Nanobody substitutions against a bacterial DUF3052 domain-containing protein

Target, a DUF3052 domain-containing protein from Bacteria: MPVTALFKRLNLKEQTEVLVLDAPDSFEAEVEALDDVPVYDDVRDIDEIAFALVFVMSEAQVEAAAEAIAPKAQADAIIWFAYPKITSKRYRCDFDRDTGWAALGELGFEGVRQVALDADWSALRFRRVNYTKTVKRDPNQAQTQQRKARVEKKS

Starting nanobody, numbered sequentially along the chain: QVQLQESGGGLVQAGGSLRLSCAASGITDSGVAMAWYRQTPGKQRERIAIINYRGSTIYVDSVKGRFTISRDDAKNTMYLQMNSLIPEDTAVYYCNLLLFVGPRGEEFWGRGTQVTVSS

Folding the sequences together gives this model.
Amino acid sequence: MPVTALFKRLNLKEQTEVLVLDAPDSFEAEVEALDDVPVYDDVRDIDEIAFALVFVMSEAQVEAAAEAIAPKAQADAIIWFAYPKITSKRYRCDFDRDTGWAALGELGFEGVRQVALDADWSALRFRRVNYTKTVKRDPNQAQTQQRKARVEKKS
Amino acid sequence: QVQLQESGGGLVQAGGSLRLSCAASGITDSGVAMAWYRQTPGKQRERIAIINYRGSTIYVDSVKGRFTISRDDAKNTMYLQMNSLIPEDTAVYYCNLLLFVGPRGEEFWGRGTQVTVSS
């Protein structure tokens, strides 16, 4: 059977494992409903990330999670950051949809789509900026391209 | 243990300026966010500006361009510079501090300071 309506809205399709970080208690049932998909709650327990849902309330938490996730994120990884809505009565957030994402941008990710998860949480989907280049996901080759830096001048 | 004290409120003519301060004590570490709320009688308290530990700021539309929140971490003090004041800014202004500990964080409040803008 397919994933729940929530994870279907988050574009979980054929990924064989899922990272869910710091989910609030209100999301336990949604995570448990993922019957046939292993769910990890610690970046150290997963080798490569194809799909992640990360709950954050502060820009410091965004920074820490982004730094942990980025080295393991596949080129086509679907990464969601969930954060409290300004209207939430239960949770506070020190950033909004237009701020707080600098660490992800510095690590080469861009926000592409937002959805509401529930009355308290919104989520913003991130993906790697460089995905469209013909770059192998060889860690050695990726490090070499990083040291050479940028898209080459084409004159 | 965390205590917040606002100052700088008062009476000012429309078009004038005020600077509010919020001195915080009992804060043990970084990662805090600080905010200004305001409340008029009979209405809910509304957050009008917030500044996080990195200095990122958010304002409600009604104060954007007129109010500036800032913080001095060495003094554990937050400020609100209020320019181009209008009578609709008349309210009690509250300092708020948010620690991101536990599942929902902990909030602390000042006693409030009155701002009155006369026409």
């Amino acid at each position: 059977m397919p994933v729940t309506a929530l994870f279907k809205r988050l574009n979980l399709k054929e990924q064989t494992e899922v990272l869910v970080l710091d989910a609030p208690d209100s999301f336990e049932a949604e995570v448990e409903a993922l019957d046939d998909v292993p769910v990890y709650d610690d970046v150290r327990d997963i080798d490569e990330i194809a799909f992640a849902l990360v709950f954050v309330m502060s820009e410091a938490q965004v920074e820490a999670a982004a730094e942990a996730i980025a080295p393991k994120a596949q080129a086509d990884a679907i990464i969601w950051f969930a954060y409290p809505k300004i209207t939430s009565k239960r949770y506070r957030c020190d950033f909004d949809r237009d701020t707080g994402w600098a660490a992800l941008g510095e690590l080469g990710f861009e926000g592409v789509r937002q959805v509401a998860l529930d009355a308290d949480w919104s989520a913003l989907r991130f993906r790697r900026v460089n995905y469209t280049k013909t770059v192998k996901r060889d860690p050695n080759q990726a490090q070499t391209q990083q040291r050479k830096a940028r898209v080459e001048k084409k004159s | 243990q965390v205590q917040l004290q606002e100052s700088g409120g008062g009476l000012v003519q429309a078009g004038g300026s005020l600077r509010l301060s919020c001195a915080a004590s009992g804060i043990t570490d970084s990662g805090v966010a600080m905010a200004w709320y305001r409340q008029t009688p009979g209405k809910q308290r509304e957050r009008i500006a917030i500044i996080n530990y990195r200095g990122s700021t958010i304002y409600v539309d009604s104060v954007k361009g007129r109010f500036t929140i800032s913080r001095d971490d060495a003094k554990n003090t937050m400020y609100l510079q209020m320019n181009s004041l209008i009578p609709e800014d008349t309210a009690v202004y509250y300092c708020n501090l948010l620690l991101f500990v536990g599942p929902r964080g902990e909030e602390f409040w000042g006693r409030g300071t009155q701002v009155t803008v006369s026409s």

All structures and outcomes here are computed predictions, and none has been confirmed by experiment.

Design 1. The predicted interaction between the target and the Asn52Thr + Pro103Glu variant suffers greatly, and no reliable pose emerges. In the starting design, Asn52 in CDR2 hydrogen-bonds to target Glu59 and rests against target Asp94, while Pro103 in CDR3 only grazes target Met57 and Tyr91. Threonine may be too short for that hydrogen bond, but either substitution could be responsible.

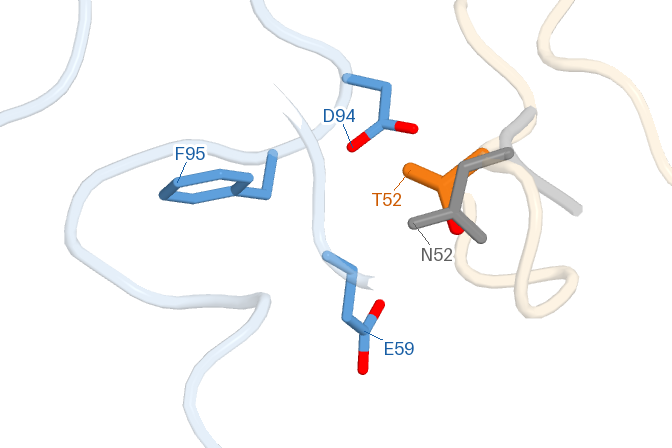
Asn52Thr overlaid on the earlier pose, with the old side chain gray, the new one orange, and target Glu59, Asp94 and Phe95 blue. In every panel, a dashed line is a polar contact in that particular model; the text counts only contacts that most of the models share.

Design 2. With Gly102Ala, the binder is expected to bind the target less readily. Gly102 in CDR3 brushes target Met57, whereas alanine makes no consistent contact. So small a difference hardly explains the loss, though glycine may allow a loop shape that alanine disfavors.

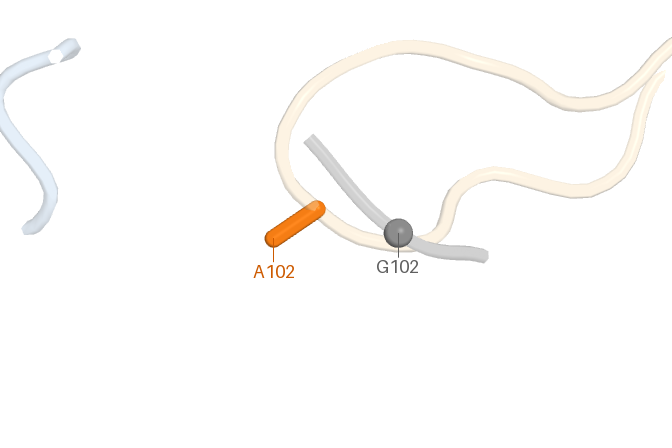
Gly102Ala, with no target residue near enough to be drawn.

Design 3. In terms of predicted binding, Arg54Met makes the binder far inferior to the working design. Arg54 in CDR2 lies along target Glu59 and forms salt bridges with both it and target Glu63. Methionine keeps a long side chain but has no charge, and the variant cannot be placed with confidence. Pairing with these glutamates appears to anchor the interface.

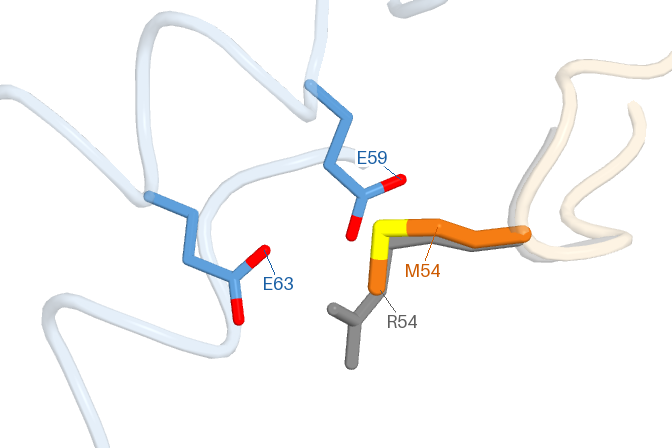
Arg54Met overlaid on the earlier pose, beside target Glu59 and Glu63.

Design 4. The change is Asn52Lys + Glu107Asp, and the modelled hold on the target is much looser, with no dependable pose. Lysine could complement target Glu59 and Asp94 in charge, but may be too long for the space Asn52 occupies. Aspartate shortens the CDR3 side chain that forms a salt bridge with target Arg92. The two effects cannot be separated.

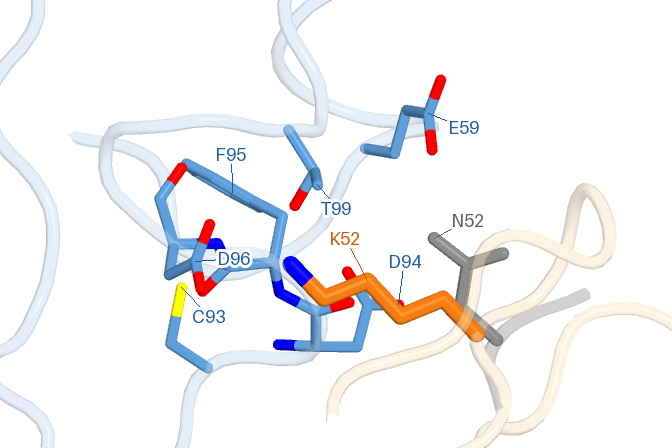
Asn52Lys overlaid on the earlier pose, among target residues including Glu59, Asp94 and Asp96.

Design 5. What Gly31Asp does is boost predicted binding. Gly31 in CDR1 has no stable contact, whereas aspartate hydrogen-bonds to target Ser58 and sits against target Ala60. These gains seem to outweigh two costs: the new carboxylate lies near the like-charged target Asp94, and binder Glu107 stops packing against target Arg92, although their salt bridge remains. This becomes the working design.

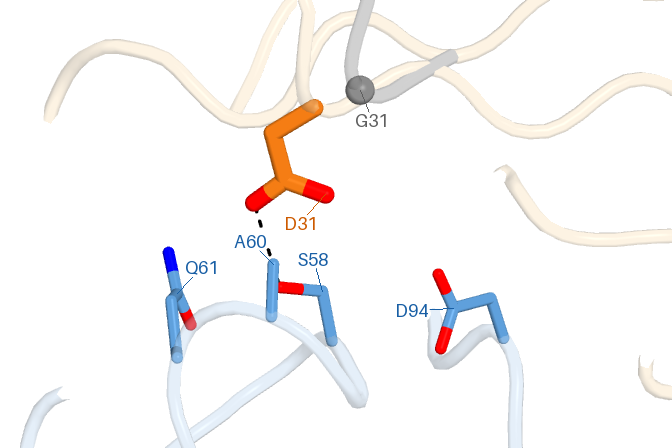
Gly31Asp with target Ser58, Ala60, Gln61 and Asp94.

Design 6. For the Asp31Leu + Ala33Ser variant, the computed strength of binding shrinks sharply, and the pose becomes uncertain. Leucine cannot make the side-chain hydrogen bond to target Ser58, and serine adds a hydroxyl where Ala33 in CDR1 fits against target Asp94. Either could unsettle the loop's fit.

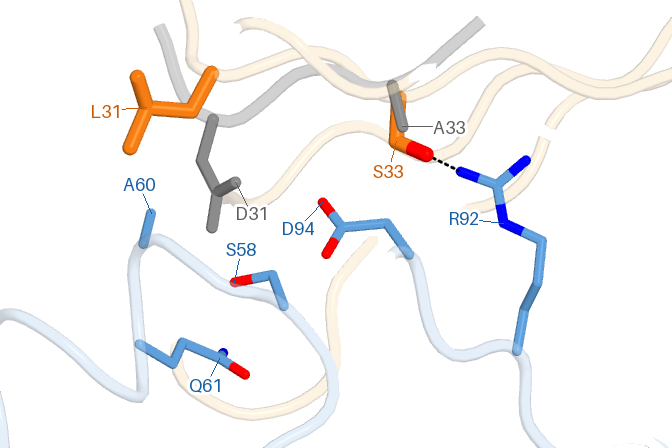
Asp31Leu + Ala33Ser with target Ser58, Ala60, Gln61, Arg92 and Asp94.

Design 7. The modelled interaction between the target and the Arg54Asp + Arg104Met variant suffers badly, leaving no credible pose. Methionine removes the charge that Arg104 in CDR3 holds near target Arg90 while leaning on target Tyr91. Aspartate at 54, however, would face target Glu59 and Glu63 with a like charge. Given design 3, that reversal is the likelier cause.

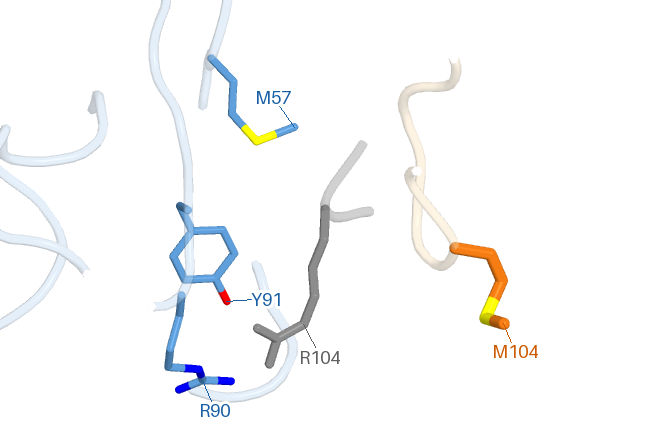
Arg104Met overlaid on the earlier pose, near target Met57, Arg90 and Tyr91.

Design 8. With Tyr53Met + Arg104Tyr, the binder is predicted to bind the target more readily. Met53 in CDR2 keeps the contact with target Ala60 but gives up tyrosine's hydrogen bond to target Glu63. Tyr104 only skims target Met57, so the packing against target Tyr91 and the like charge near target Arg90 are both gone. Elsewhere, binder Gly102 gains a backbone hydrogen bond to target Gln61, and binder Asp31 loses its contact with target Ala60. Reduced repulsion and a resettled CDR3 may explain the gain, but neither substitution is tested alone. Both enter the working design.

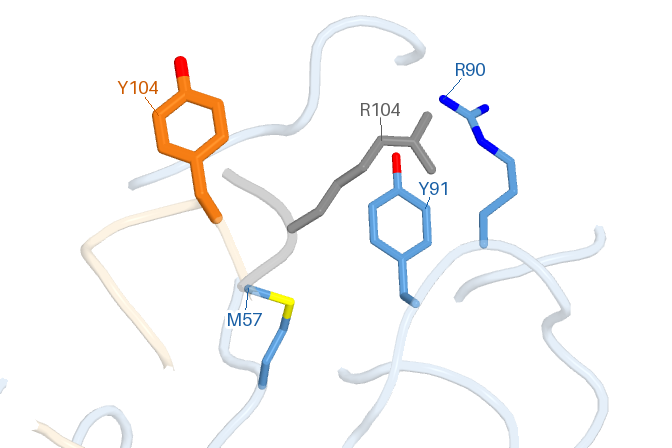
Arg104Tyr with target Met57, Arg90 and Tyr91.

Design 9. In terms of computed binding, Ile58Thr + Tyr104Asp leaves the binder far inferior to the working design, without a trustworthy pose. Ile58 in CDR2 lies against target Phe95 and Asp96, and threonine offers less nonpolar surface. Tyr104 has only a glancing contact with target Met57, so the contacts say little about what aspartate does there.

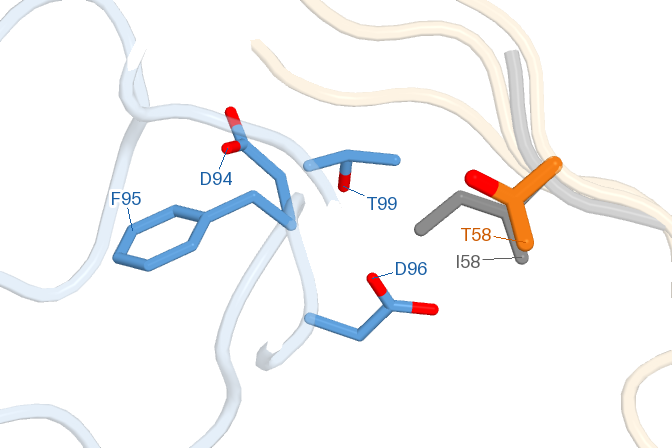
Ile58Thr overlaid on the earlier pose, with target Asp94, Phe95, Asp96 and Thr99.

Design 10. The change is Asn52Gly, and the predicted hold on the target is far looser, with no settled pose. Glycine removes the side chain that hydrogen-bonds to target Glu59 and fits against target Asp94. This single substitution shows that Asn52 matters in itself, and suggests that its loss contributes to the outcomes of designs 1 and 4.

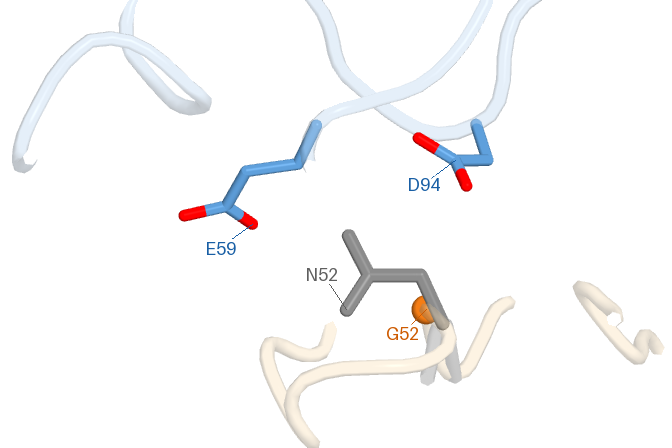
Asn52Gly overlaid on the earlier pose, beside target Glu59 and Asp94.

Design 11. What Ile58Thr does on its own is reduce predicted binding. Isoleucine's packing against target Phe95 and Asp96 gives way to faint contacts with those residues and target Thr99, probably because threonine is smaller and more polar. The loss is milder than in design 9, which implies that Tyr104Asp adds to the damage there.

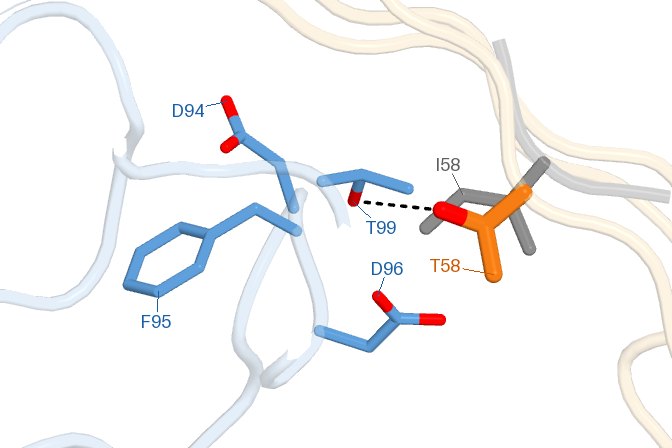
Ile58Thr with target Asp94, Phe95, Asp96 and Thr99.

Design 12. For the Arg54Ser + Phe100Gln variant, the expected strength of binding falls steeply, and no reliable placement is found. Serine cannot form the salt bridges to target Glu59 and Glu63. Glutamine replaces the CDR3 ring that lies across target Met57, Ser58 and Asp94. Losing Arg54 may be enough, as in design 3, so the share due to Phe100Gln is unknown.

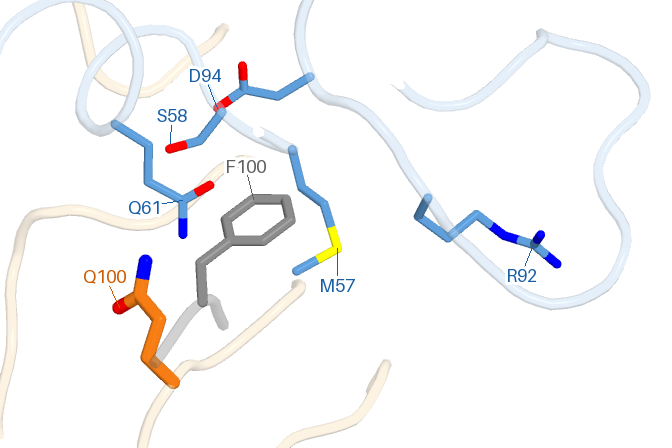
Phe100Gln overlaid on the earlier pose, among target residues including Met57, Ser58 and Asp94.

Design 13. The computed interaction between the target and the Leu98Asp variant suffers severely, and the pose is no longer well defined. Leu98 in CDR3 rests against target Arg92. Aspartate might seem a good partner for arginine, but it sacrifices nonpolar surface and would bring a negative charge toward target Asp94. This spot apparently favors hydrophobic packing.

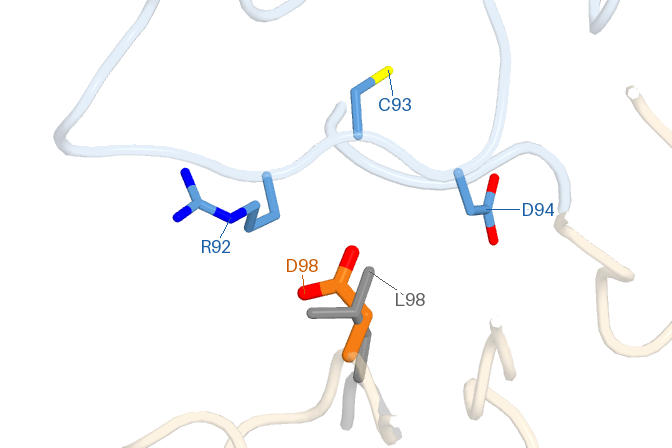
Leu98Asp overlaid on the earlier pose, with target Arg92, Cys93 and Asp94.

Design 14. With Ile58Phe + Glu107Pro, the binder is expected to bind much less readily, and it finds no convincing pose. Phenylalanine may be too bulky for isoleucine's place against target Phe95 and Asp96. Proline cannot form the salt bridge to target Arg92 and also constrains the CDR3 backbone. Either could account for the loss.

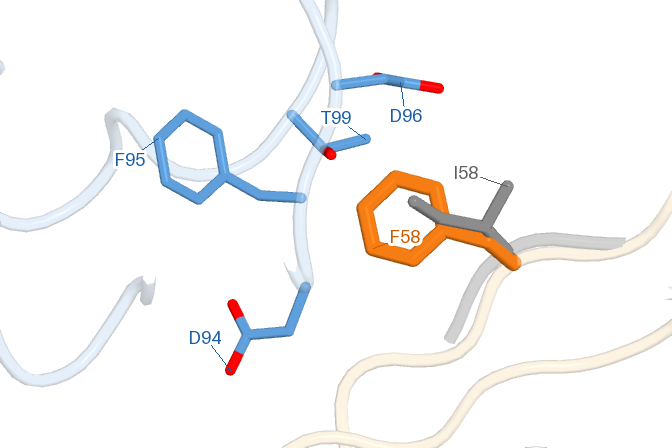
Ile58Phe overlaid on the earlier pose, with target Asp94, Phe95, Asp96 and Thr99.

Design 15. In terms of modelled binding, Ser56Lys + Glu107Asp makes the binder greatly inferior to the working design. In CDR2, Lys56 replaces serine's hydrogen bond to target Glu59 with a salt bridge, and in CDR3, Asp107 keeps the bridge to target Arg92. These contacts look favorable and do not explain the result. An extra salt bridge is no guarantee of a better design.

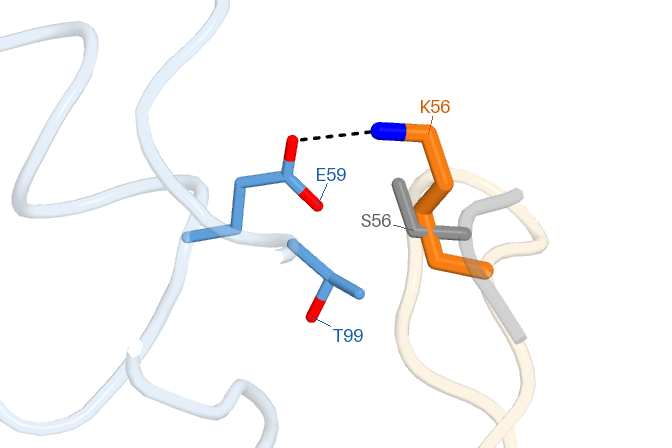
Ser56Lys with target Glu59 and Thr99.

Design 16. The change is Ser56Thr + Gly105Ser, and the predicted hold on the target is tighter. Thr56 preserves the hydrogen bond to target Glu59, and Ser105 in CDR3 brushes target Met57 just as glycine does. No new contact accounts for the gain. Both residues are more conformationally restricted than those they replace and may steady their loops, though neither can be credited alone. The working design takes both.

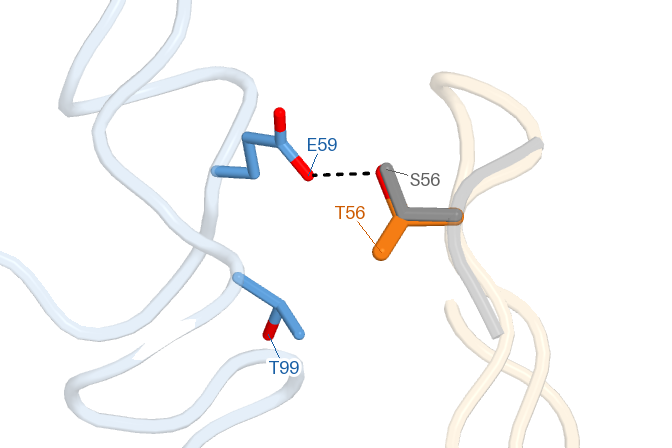
Ser56Thr with target Glu59 and Thr99.

Design 17. What Val101Arg + Pro103Thr does is leave predicted binding about as it was. Neither valine nor arginine at CDR3 position 101 makes a lasting contact, and Thr103 rests against target Asp22 as proline does in the working design. The unchanged contacts fit the neutral outcome, and the pair is not carried forward.

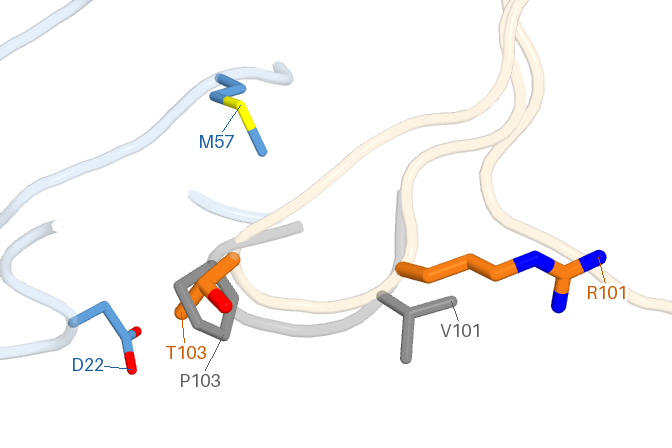
Val101Arg + Pro103Thr with target Asp22 and Met57.

Design 18. For the Phe100Leu + Gly102His variant, the modelled strength of binding shrinks greatly. Leu100 still meets target Met57, Ser58 and Asp94. His102 loses glycine's backbone hydrogen bond to target Gln61, but bonds to the backbones of target Asp22 and Phe55 and presses against both, along with target Val56, Met57 and Gln61. The broader contact does not explain a loss. Design 2 suggests that the loop prefers glycine at 102, and leucine may also be a poor stand-in for the aromatic ring.

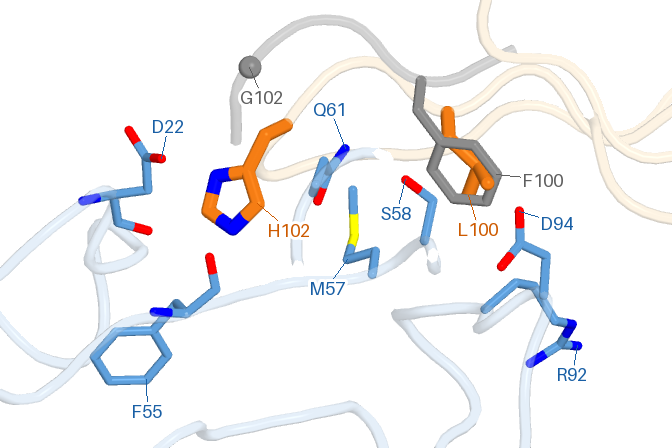
Phe100Leu + Gly102His among target residues including Asp22, Phe55, Met57, Ser58, Gln61 and Asp94.

The best design overall is design 16, which carries Gly31Asp + Tyr53Met + Ser56Thr + Arg104Tyr + Gly105Ser. It is predicted to bind far better than the starting nanobody, and its interface is modelled with confidence.

Final sequence: QVQLQESGGGLVQAGGSLRLSCAASGITDSDVAMAWYRQTPGKQRERIAIINMRGTTIYVDSVKGRFTISRDDAKNTMYLQMNSLIPEDTAVYYCNLLLFVGPYSEEFWGRGTQVTVSS

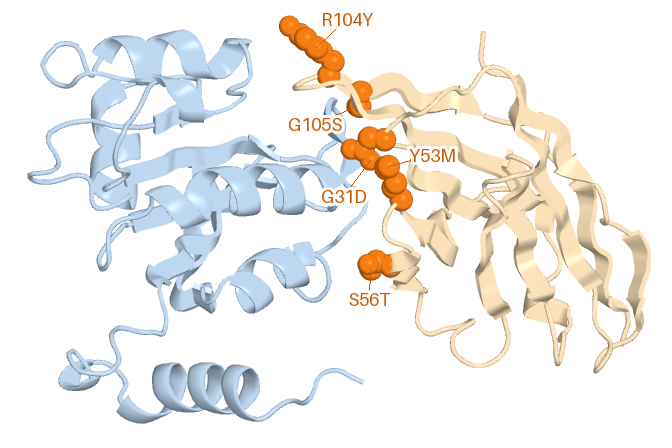
The whole final complex, with the target pale blue, the binder pale orange and the side chains that differ from the start as orange spheres.

The predictions favor a binder whose CDR2 complements the target's acidic patch. Arg54 supplies a positive charge for target Glu59 and Glu63, and Asn52 supplies a compact amide that bonds to target Glu59 and the backbone of target Asp94. A small hydroxyl side chain at 56 also reaches target Glu59, while aspartate at 31 in CDR1 adds a hydrogen bond to target Ser58.

Around these polar contacts, the predictions favor nonpolar packing, most clearly Ile58 against target Phe95 and Asp96, and Leu98 against target Arg92. The best design also places Ala33 and Ile50 against target Asp94, Met53 against target Ala60, and Phe100 across target Met57, Ser58 and Asp94, and it pairs Glu107 with target Arg92, although no single substitution tests these. Glycine is preferred at 102, where the backbone bonds to target Gln61. Positions 101 and 103 allow some variation.

The changes to avoid are removing the charge at 54, replacing Asn52, giving 102 a side chain, and putting threonine at 58 or aspartate at 98. At 104, neutral tyrosine appears preferable to aspartate and possibly to arginine. Larger residues at 56 and 102 gain a salt bridge or extra contacts, yet each belongs to a pair with much weaker predicted binding, so added contact alone is a poor guide to what this target favors.